Target: ATP synthase subunit delta, from Oceanirhabdus.

Target sequence: MKNLKRKLLIHLLIGWKKLMYEFLDRRYALALYKIAKEKEKTEEYLNELVNINENIEKCSEIQVILEHPKISTREKKELFLKIWKDKIEEDLMNFLLVLIEKKRIKFLKEKIEQYRIILLEDNNILEVKICSSIELSKEQENRLISVLQKKTGKKILIIKRIDKNLIGGCTLLYGDKFIDYSLCNRVEFLNKE

Starting binder, the first running best: SKAEERALQVRMMERVVRAARRLLGLTPEETRRLAAAMSAVIDEVNADPGDEEPFDRIAGLLQ

Every structure and every binding outcome described here is a computer prediction, not a laboratory measurement.

### Variant 1: M12L/P54I/L62Y

In helix 1, the binder's Met12 lies against the target's Trp16, Leu19, Met20 and Phe23. Pro54, in helix 3, has no steady contact with the target, while Leu62, in the C-terminal loop, meets the target's Lys77 and Leu97. Set against the running best, the variant is predicted to be superior in binding, so all three changes are carried forward. Leu12 keeps Trp16 and Phe23, Ile54 now covers the target's Arg27, Tyr28 and Ala31, and Tyr62 only grazes Glu90 and Asn94. The new greasy contact from Ile54 may help, though the changes are not tested separately.

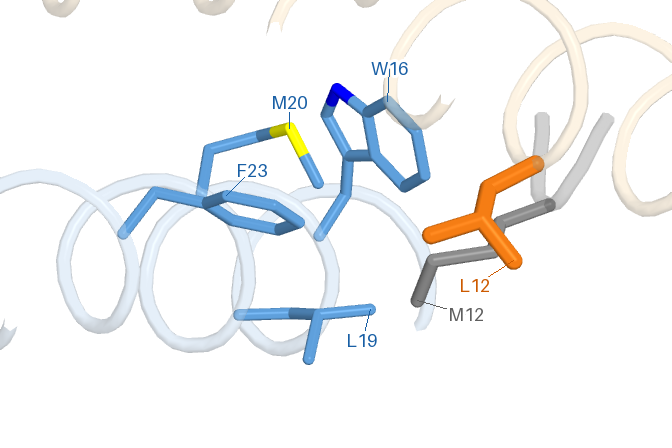
Close-up of M12L, with the old side chain in gray, the new one in orange and the target's Trp16, Leu19, Met20 and Phe23 in blue. Throughout, dashed lines are the polar contacts of just the one model drawn; a bond that most other predictions lack is treated as absent in the text.

### Variant 2: K2L/L8M/L24V

All three residues belong to binder helix 1. Lys2 sits near the target's Arg27, a like charge; Leu8 rests on the target's Phe23; Leu24 covers the target's Leu8 and Leu9. In simulations of the complex, this variant is predicted to bind about as favorably as the running best, which stays in place. Leu2 now lies along Arg27, Met8 still covers Phe23, and Val24 shifts to the target's Lys5. Backbone hydrogen bonds from binder Asp48 and Pro49 to Arg27 disappear, so gains and losses may roughly cancel.

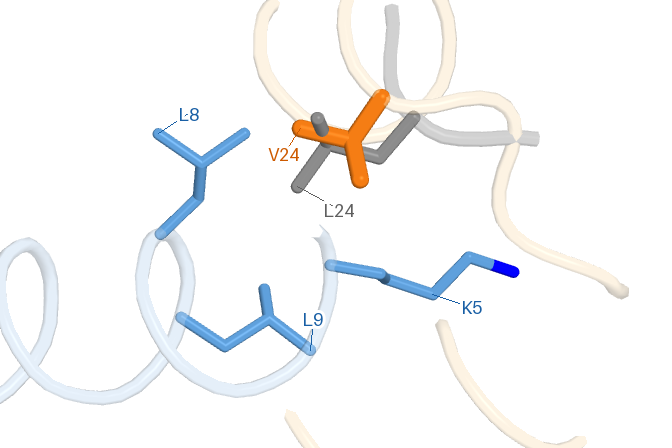
Close-up of L24V beside the target's Lys5, Leu8 and Leu9.

### Variant 3: K2E/V41W/V45W

Lys2 again starts near the target's Arg27. In helix 2, Val41 nestles against the target's Trp16, Lys17 and Met20, and Val45 against Met20, Tyr21 and Leu24, with a backbone hydrogen bond to Arg27. Scored against the target, the variant shows a large predicted loss in affinity and is dropped. The binder settles in a different pose: Glu2 and Trp41 have no steady contact, and Trp45 keeps its neighbors but loses the backbone bond. Two large aromatic rings may simply be too bulky here.

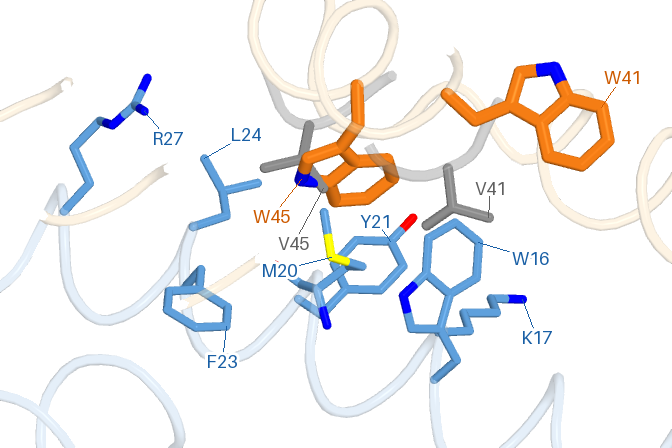
Close-up of V45W and V41W near the target's Trp16, Lys17, Met20, Tyr21, Phe23, Leu24 and Arg27.

### Variant 4: E5A/L8V/I54F

In helix 1, Glu5 touches the target's Phe23 and forms a salt bridge with Arg27, and Leu8 also rests on Phe23. Ile54, in helix 3, covers Arg27, Tyr28 and Ala31. Set against the running best, the variant's predicted binding is inferior, and the running best stands. Ala5 only brushes Phe23, Val8 still touches it, and Phe54 reaches Tyr28, Ala31, Phe95 and Val98. Losing the negative charge opposite Arg27 is a likely cost, but the other two changes could contribute.

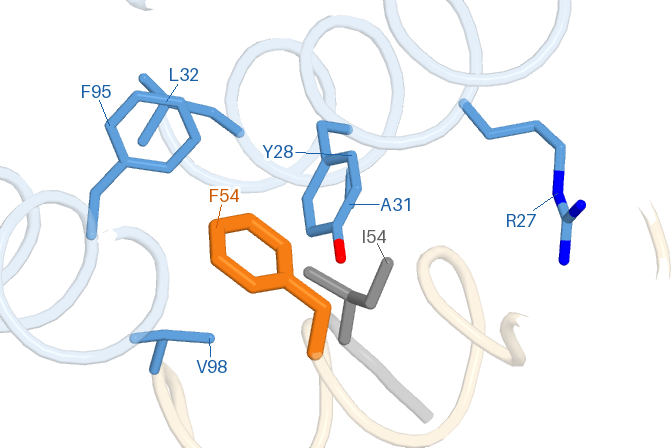
Close-up of I54F among the target's Arg27, Tyr28, Ala31, Leu32, Phe95 and Val98.

### Variant 5: E5L/L26V/E30M

Glu5 pairs with the target's Arg27, and Glu30, in helix 2, with the target's Lys5. Between them, in a loop, Leu26 covers the target's Leu9. In simulations of the complex, the variant is predicted to bind less favorably than the running best, so nothing is kept. Leu5 makes only slight contact with Arg27, Val26 stays on Leu9, and Met30 just reaches Leu9. Both salt bridges are gone, which probably hurts, although their separate costs cannot be read from this variant.

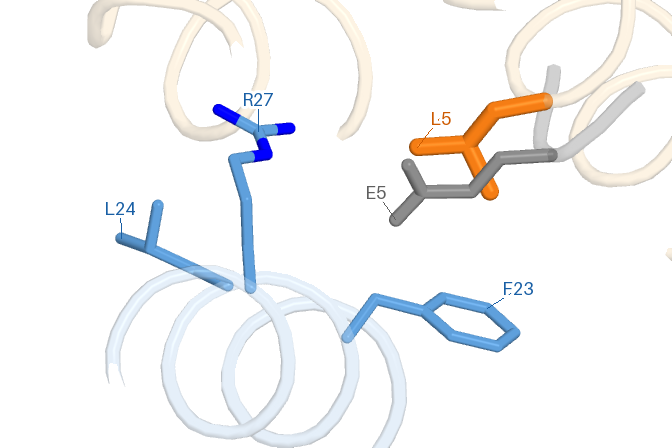
Close-up of E5L near the target's Phe23, Leu24 and Arg27.

### Variant 6: L26W/V45T/L61M

Leu26 covers the target's Leu9. Val45 touches Met20, Tyr21 and Leu24 and makes its backbone bond to Arg27, while Leu61, in the C-terminal loop, skims Val98. Scored against the target, the variant gives essentially no predicted change in affinity; the running best remains. Trp26 stays on Leu9, Thr45 keeps Tyr21, Leu24 and the backbone bond, and Met61 meets Asn94. Binder Glu30 loses its salt bridge with Lys5, and new contacts from binder Val16 and Ala20 may compensate.

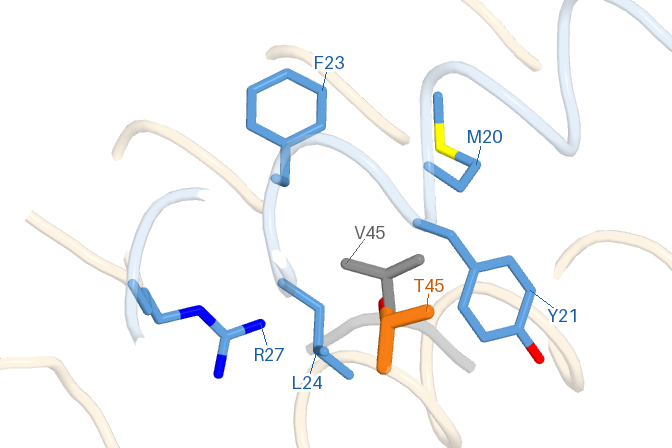
Close-up of V45T beside the target's Met20, Tyr21, Phe23, Leu24 and Arg27.

### Variant 7: L26F/V45L/D51N

Leu26 and Val45 start with the contacts just described. Asp51, at helix 3, touches the target's Arg27 and forms a salt bridge with Lys34. Set against the running best, the variant is predicted to be inferior and is not carried forward. Phe26 and Leu45 hold their predecessors' contacts, and Asn51 exchanges the salt bridge for a hydrogen bond to Arg27's backbone. The contacts do not clearly explain the loss.

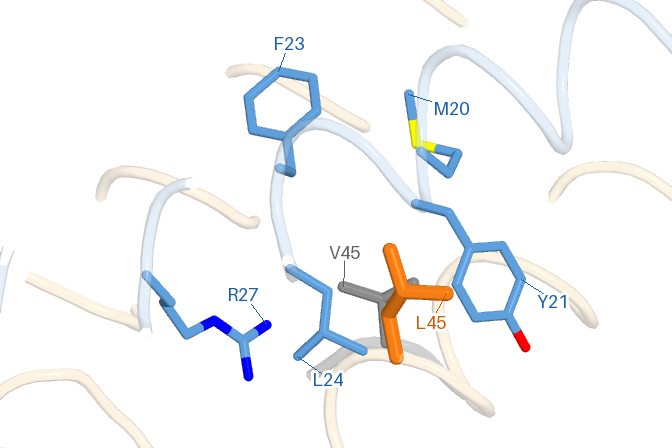
Close-up of V45L beside the target's Met20, Tyr21, Phe23, Leu24 and Arg27.

### Variant 8: E5K/L12Q/M13Y

These changes all fall in helix 1. Glu5 pairs with the target's Arg27, Leu12 covers Trp16 and Phe23, and Met13 lies on Trp16. In simulations of the complex, the variant is predicted to bind far less favorably than the running best, which stays. Lys5 now places a positive charge near Arg27, Gln12 keeps Trp16 but not Phe23, and Tyr13 remains on Trp16. Like-charge repulsion and a polar side chain in a greasy patch are both plausible causes.

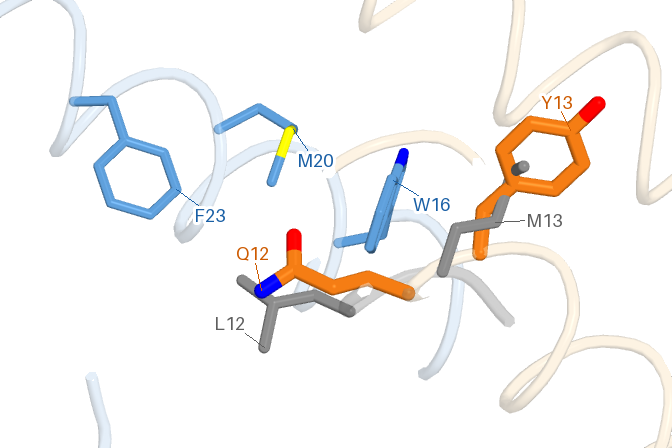
Close-up of L12Q and M13Y against the target's Trp16, Met20 and Phe23.

### Variant 9: Q9W/M38F/Y62N

Gln9, in helix 1, touches the target's Met20 and Phe23. Met38, in helix 2, covers Leu12 and Trp16 and makes a backbone hydrogen bond to Trp16. Tyr62 lightly meets Glu90 and Asn94. Scored against the target, the variant shows almost no predicted change in affinity, so the running best is unchanged. Trp9 keeps both contacts, Phe38 adds the target's Leu13, and Asn62 hydrogen-bonds to Asp91 and Asn94. Binder Glu5 and Leu8 lose touch with Phe23, perhaps offsetting these gains.

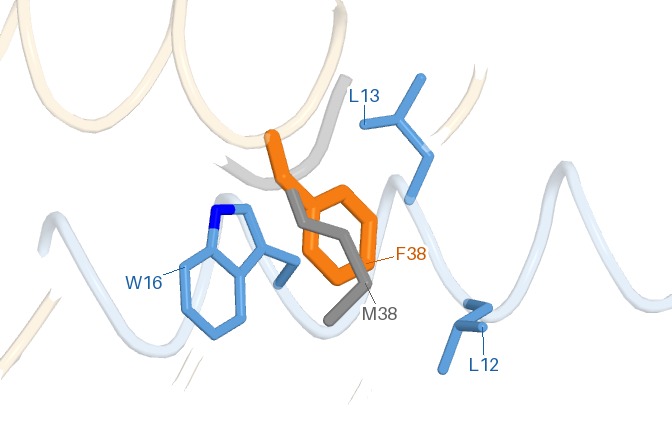
Close-up of M38F against the target's Leu12, Leu13 and Trp16.

### Variant 10: Q9N/A37L/V41R

Gln9 touches the target's Met20 and Phe23. In helix 2, Ala37 meets Leu13, and Val41 covers Trp16, Lys17 and Met20. Set against the running best, the variant's predicted binding is nearly indistinguishable, and the changes are set aside. Asn9 keeps its contacts and adds a backbone bond to Trp16, while Leu37 loses steady contact. Arg41 still covers Trp16 and Met20, which may make up for its like charge near Lys17.

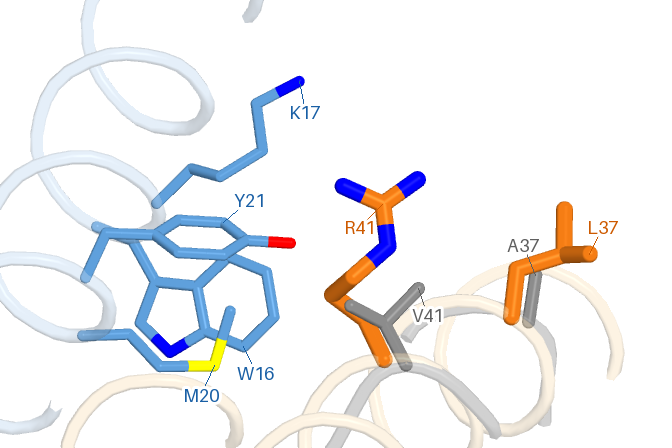
Close-up of V41R and A37L, with the old binder laid onto the new pose, near the target's Trp16, Lys17, Met20 and Tyr21.

### Variant 11: S39E/D51Q/A59R

Ser39, in helix 2, has no steady contact. In helix 3, Asp51 touches the target's Arg27 and pairs with Lys34, and Ala59 just reaches Ile35. In simulations of the complex, the variant is predicted to bind more favorably than the running best, so all three changes are carried forward. Glu39 still touches nothing steadily, Gln51 moves to Leu30 and Ala31, and Arg59 covers Ile35 more fully. The longer side chain at 59 may help, but no single change can be credited.

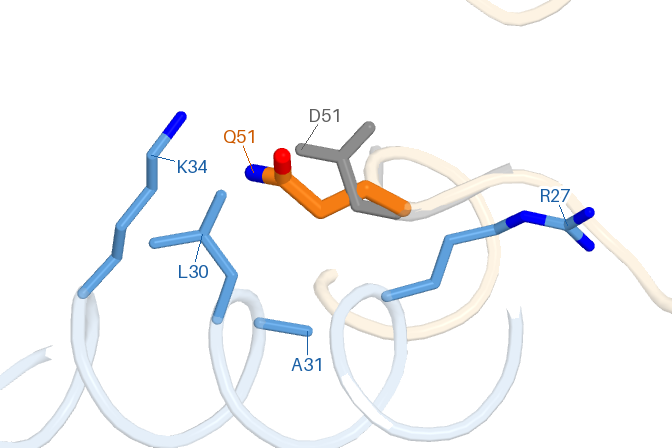
Close-up of D51Q near the target's Arg27, Leu30, Ala31 and Lys34.

### Variant 12: L24E/V45Y/I58L

Leu24 covers the target's Leu8 and Leu9, and Val45 keeps its contacts with Met20, Tyr21, Leu24 and Arg27. Ile58, in helix 3, sits among Ala31, Leu32, Ile35, Asp91 and Phe95, with a backbone hydrogen bond to Asn94. Scored against the target, the variant shows a large predicted loss in affinity and is rejected. Glu24 makes only faint contact with Lys5 and Leu8, Tyr45 loses Leu24 and the backbone bond, and Leu58 gives up Asp91 and its backbone bond but gains Val98. A charged Glu24 probably suits the leucine patch poorly.

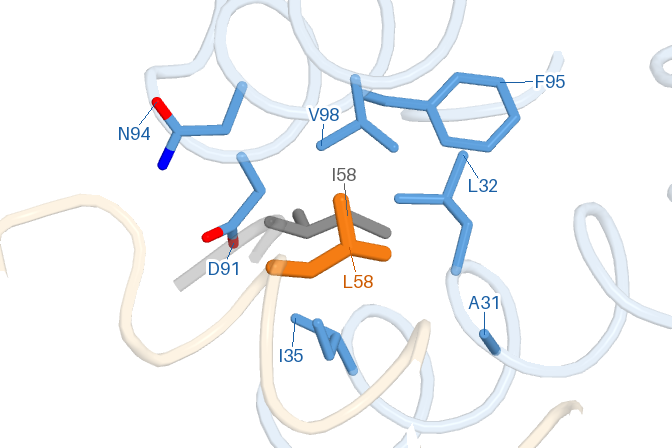
Close-up of I58L among the target's Ala31, Leu32, Ile35, Asp91, Asn94, Phe95 and Val98.

### Variant 13: M38T/N46W/I58N

Met38 covers the target's Leu12 and Trp16, Asn46, also in helix 2, hydrogen-bonds to Arg27, and Ile58 sits in its mostly greasy pocket. Set against the running best, the variant is predicted to be inferior, so the running best holds. Thr38 keeps Trp16 but loses Leu12, Trp46 lies on Arg27 without the hydrogen bond, and Asn58 touches only Ile35. A polar side chain at 58 is a likely contributor.

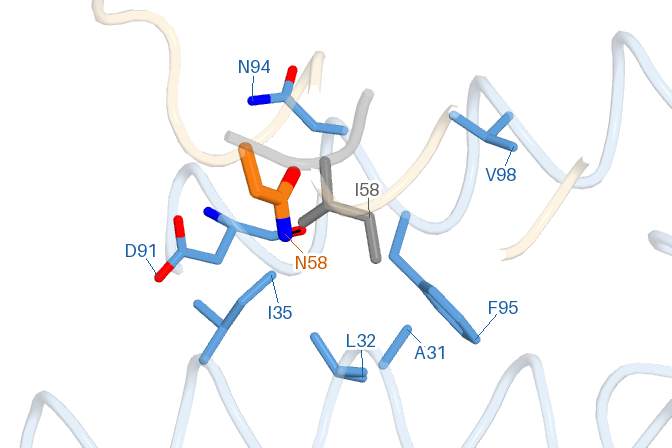
Close-up of I58N among the target's Ala31, Leu32, Ile35, Asp91, Asn94, Phe95 and Val98.

### Variant 14: L8R/V41A/I58F

Leu8 rests on the target's Phe23, Val41 on Trp16, Lys17 and Met20, and Ile58 in the same pocket as before. In simulations of the complex, the variant is predicted to bind far less favorably than the running best and is discarded. Arg8 hardly meets Phe23, Ala41 only grazes Trp16 and Met20, and Phe58 retains Leu32, Ile35 and Phe95 while losing Ala31. Greasy contact shrinks at positions 8 and 41, which may explain much of the loss.

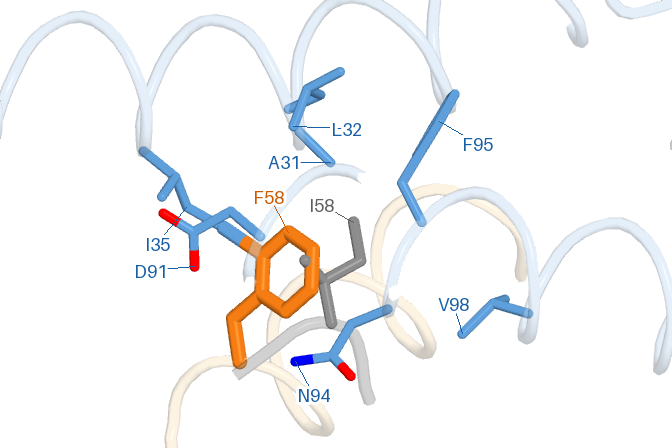
Close-up of I58F among the target's Ala31, Leu32, Ile35, Asp91, Asn94, Phe95 and Val98.

### Variant 15: F55E/R57M/L61R

In helix 3, Phe55 touches the target's Lys34 and Ile35, and Arg57 sits near Lys102, a like charge. Leu61 has no steady contact. Scored against the target, the variant shows a predicted gain in affinity, and its changes join the running best. Glu55 forms a salt bridge with Lys34 and touches Ala31, Met57 covers Val98 and Lys102, and Arg61 still has no steady contact. Better charge matching at 55 and 57 is the likely reason, though their shares are unknown.

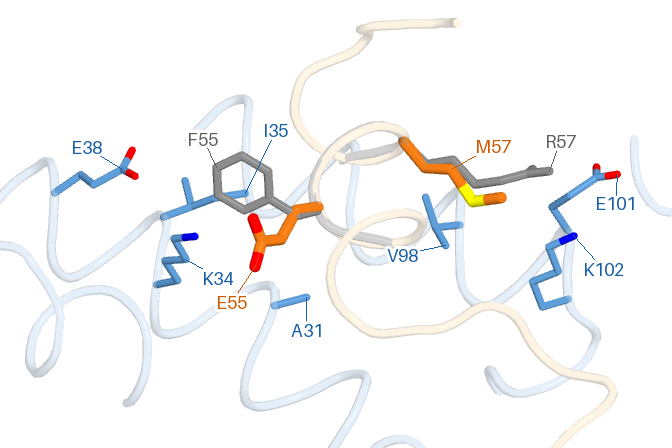
Close-up of F55E and R57M near the target's Ala31, Lys34, Ile35, Glu38, Val98, Glu101 and Lys102.

### The overall best

Variant 15 is the best design overall, and its predicted binding is far better than the starting binder's. It carries M12L/S39E/D51Q/P54I/F55E/R57M/A59R/L61R/L62Y.

Final binder: SKAEERALQVRLMERVVRAARRLLGLTPEETRRLAAAMEAVIDEVNADPGQEEIEDMIRGRYQ

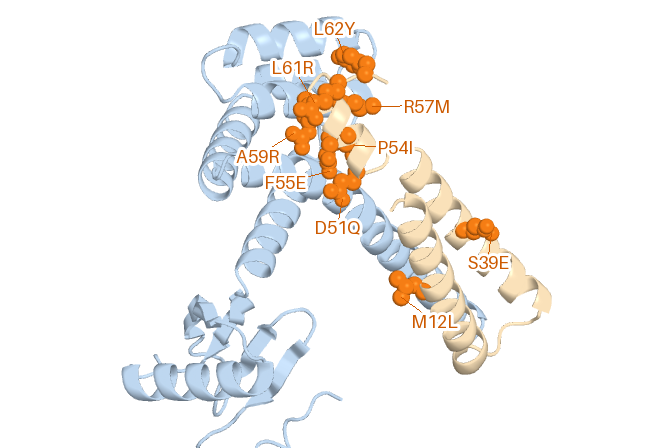
The whole final complex, with the target in pale blue, the binder in pale orange and the side chains that differ from the start as orange spheres.

### What this target wants from a binder

The predictions favor greasy side chains facing the target's Leu8, Leu9, Leu12, Trp16, Met20 and Phe23. Binder positions 8, 12, 24, 38 and 41 carry much of this surface. Leucine at 8 can become methionine, and leucine at 24 can become valine, without a clear predicted cost; variants with a charge at either place do far worse. Position 41 tolerates arginine, but variants with tryptophan or alanine there fall well behind.

Position 45 favors something modest in size: valine or threonine holds up, whereas leucine, tyrosine and tryptophan appear only in losing variants. At 58, isoleucine is the safest choice, since leucine, asparagine and phenylalanine all arrive with losses.

Charge should complement the target's positive residues. Glu5 opposite Arg27 looks worth keeping, because every variant replacing it loses ground. Glu55 opposite Lys34 appears in the best design, while the Glu30 pairing with Lys5 seems less essential. Avoid adding positive charge beside Arg27.

Positions 9 and 62 look more forgiving. Because changes were always tested in groups, these are leanings rather than isolated effects.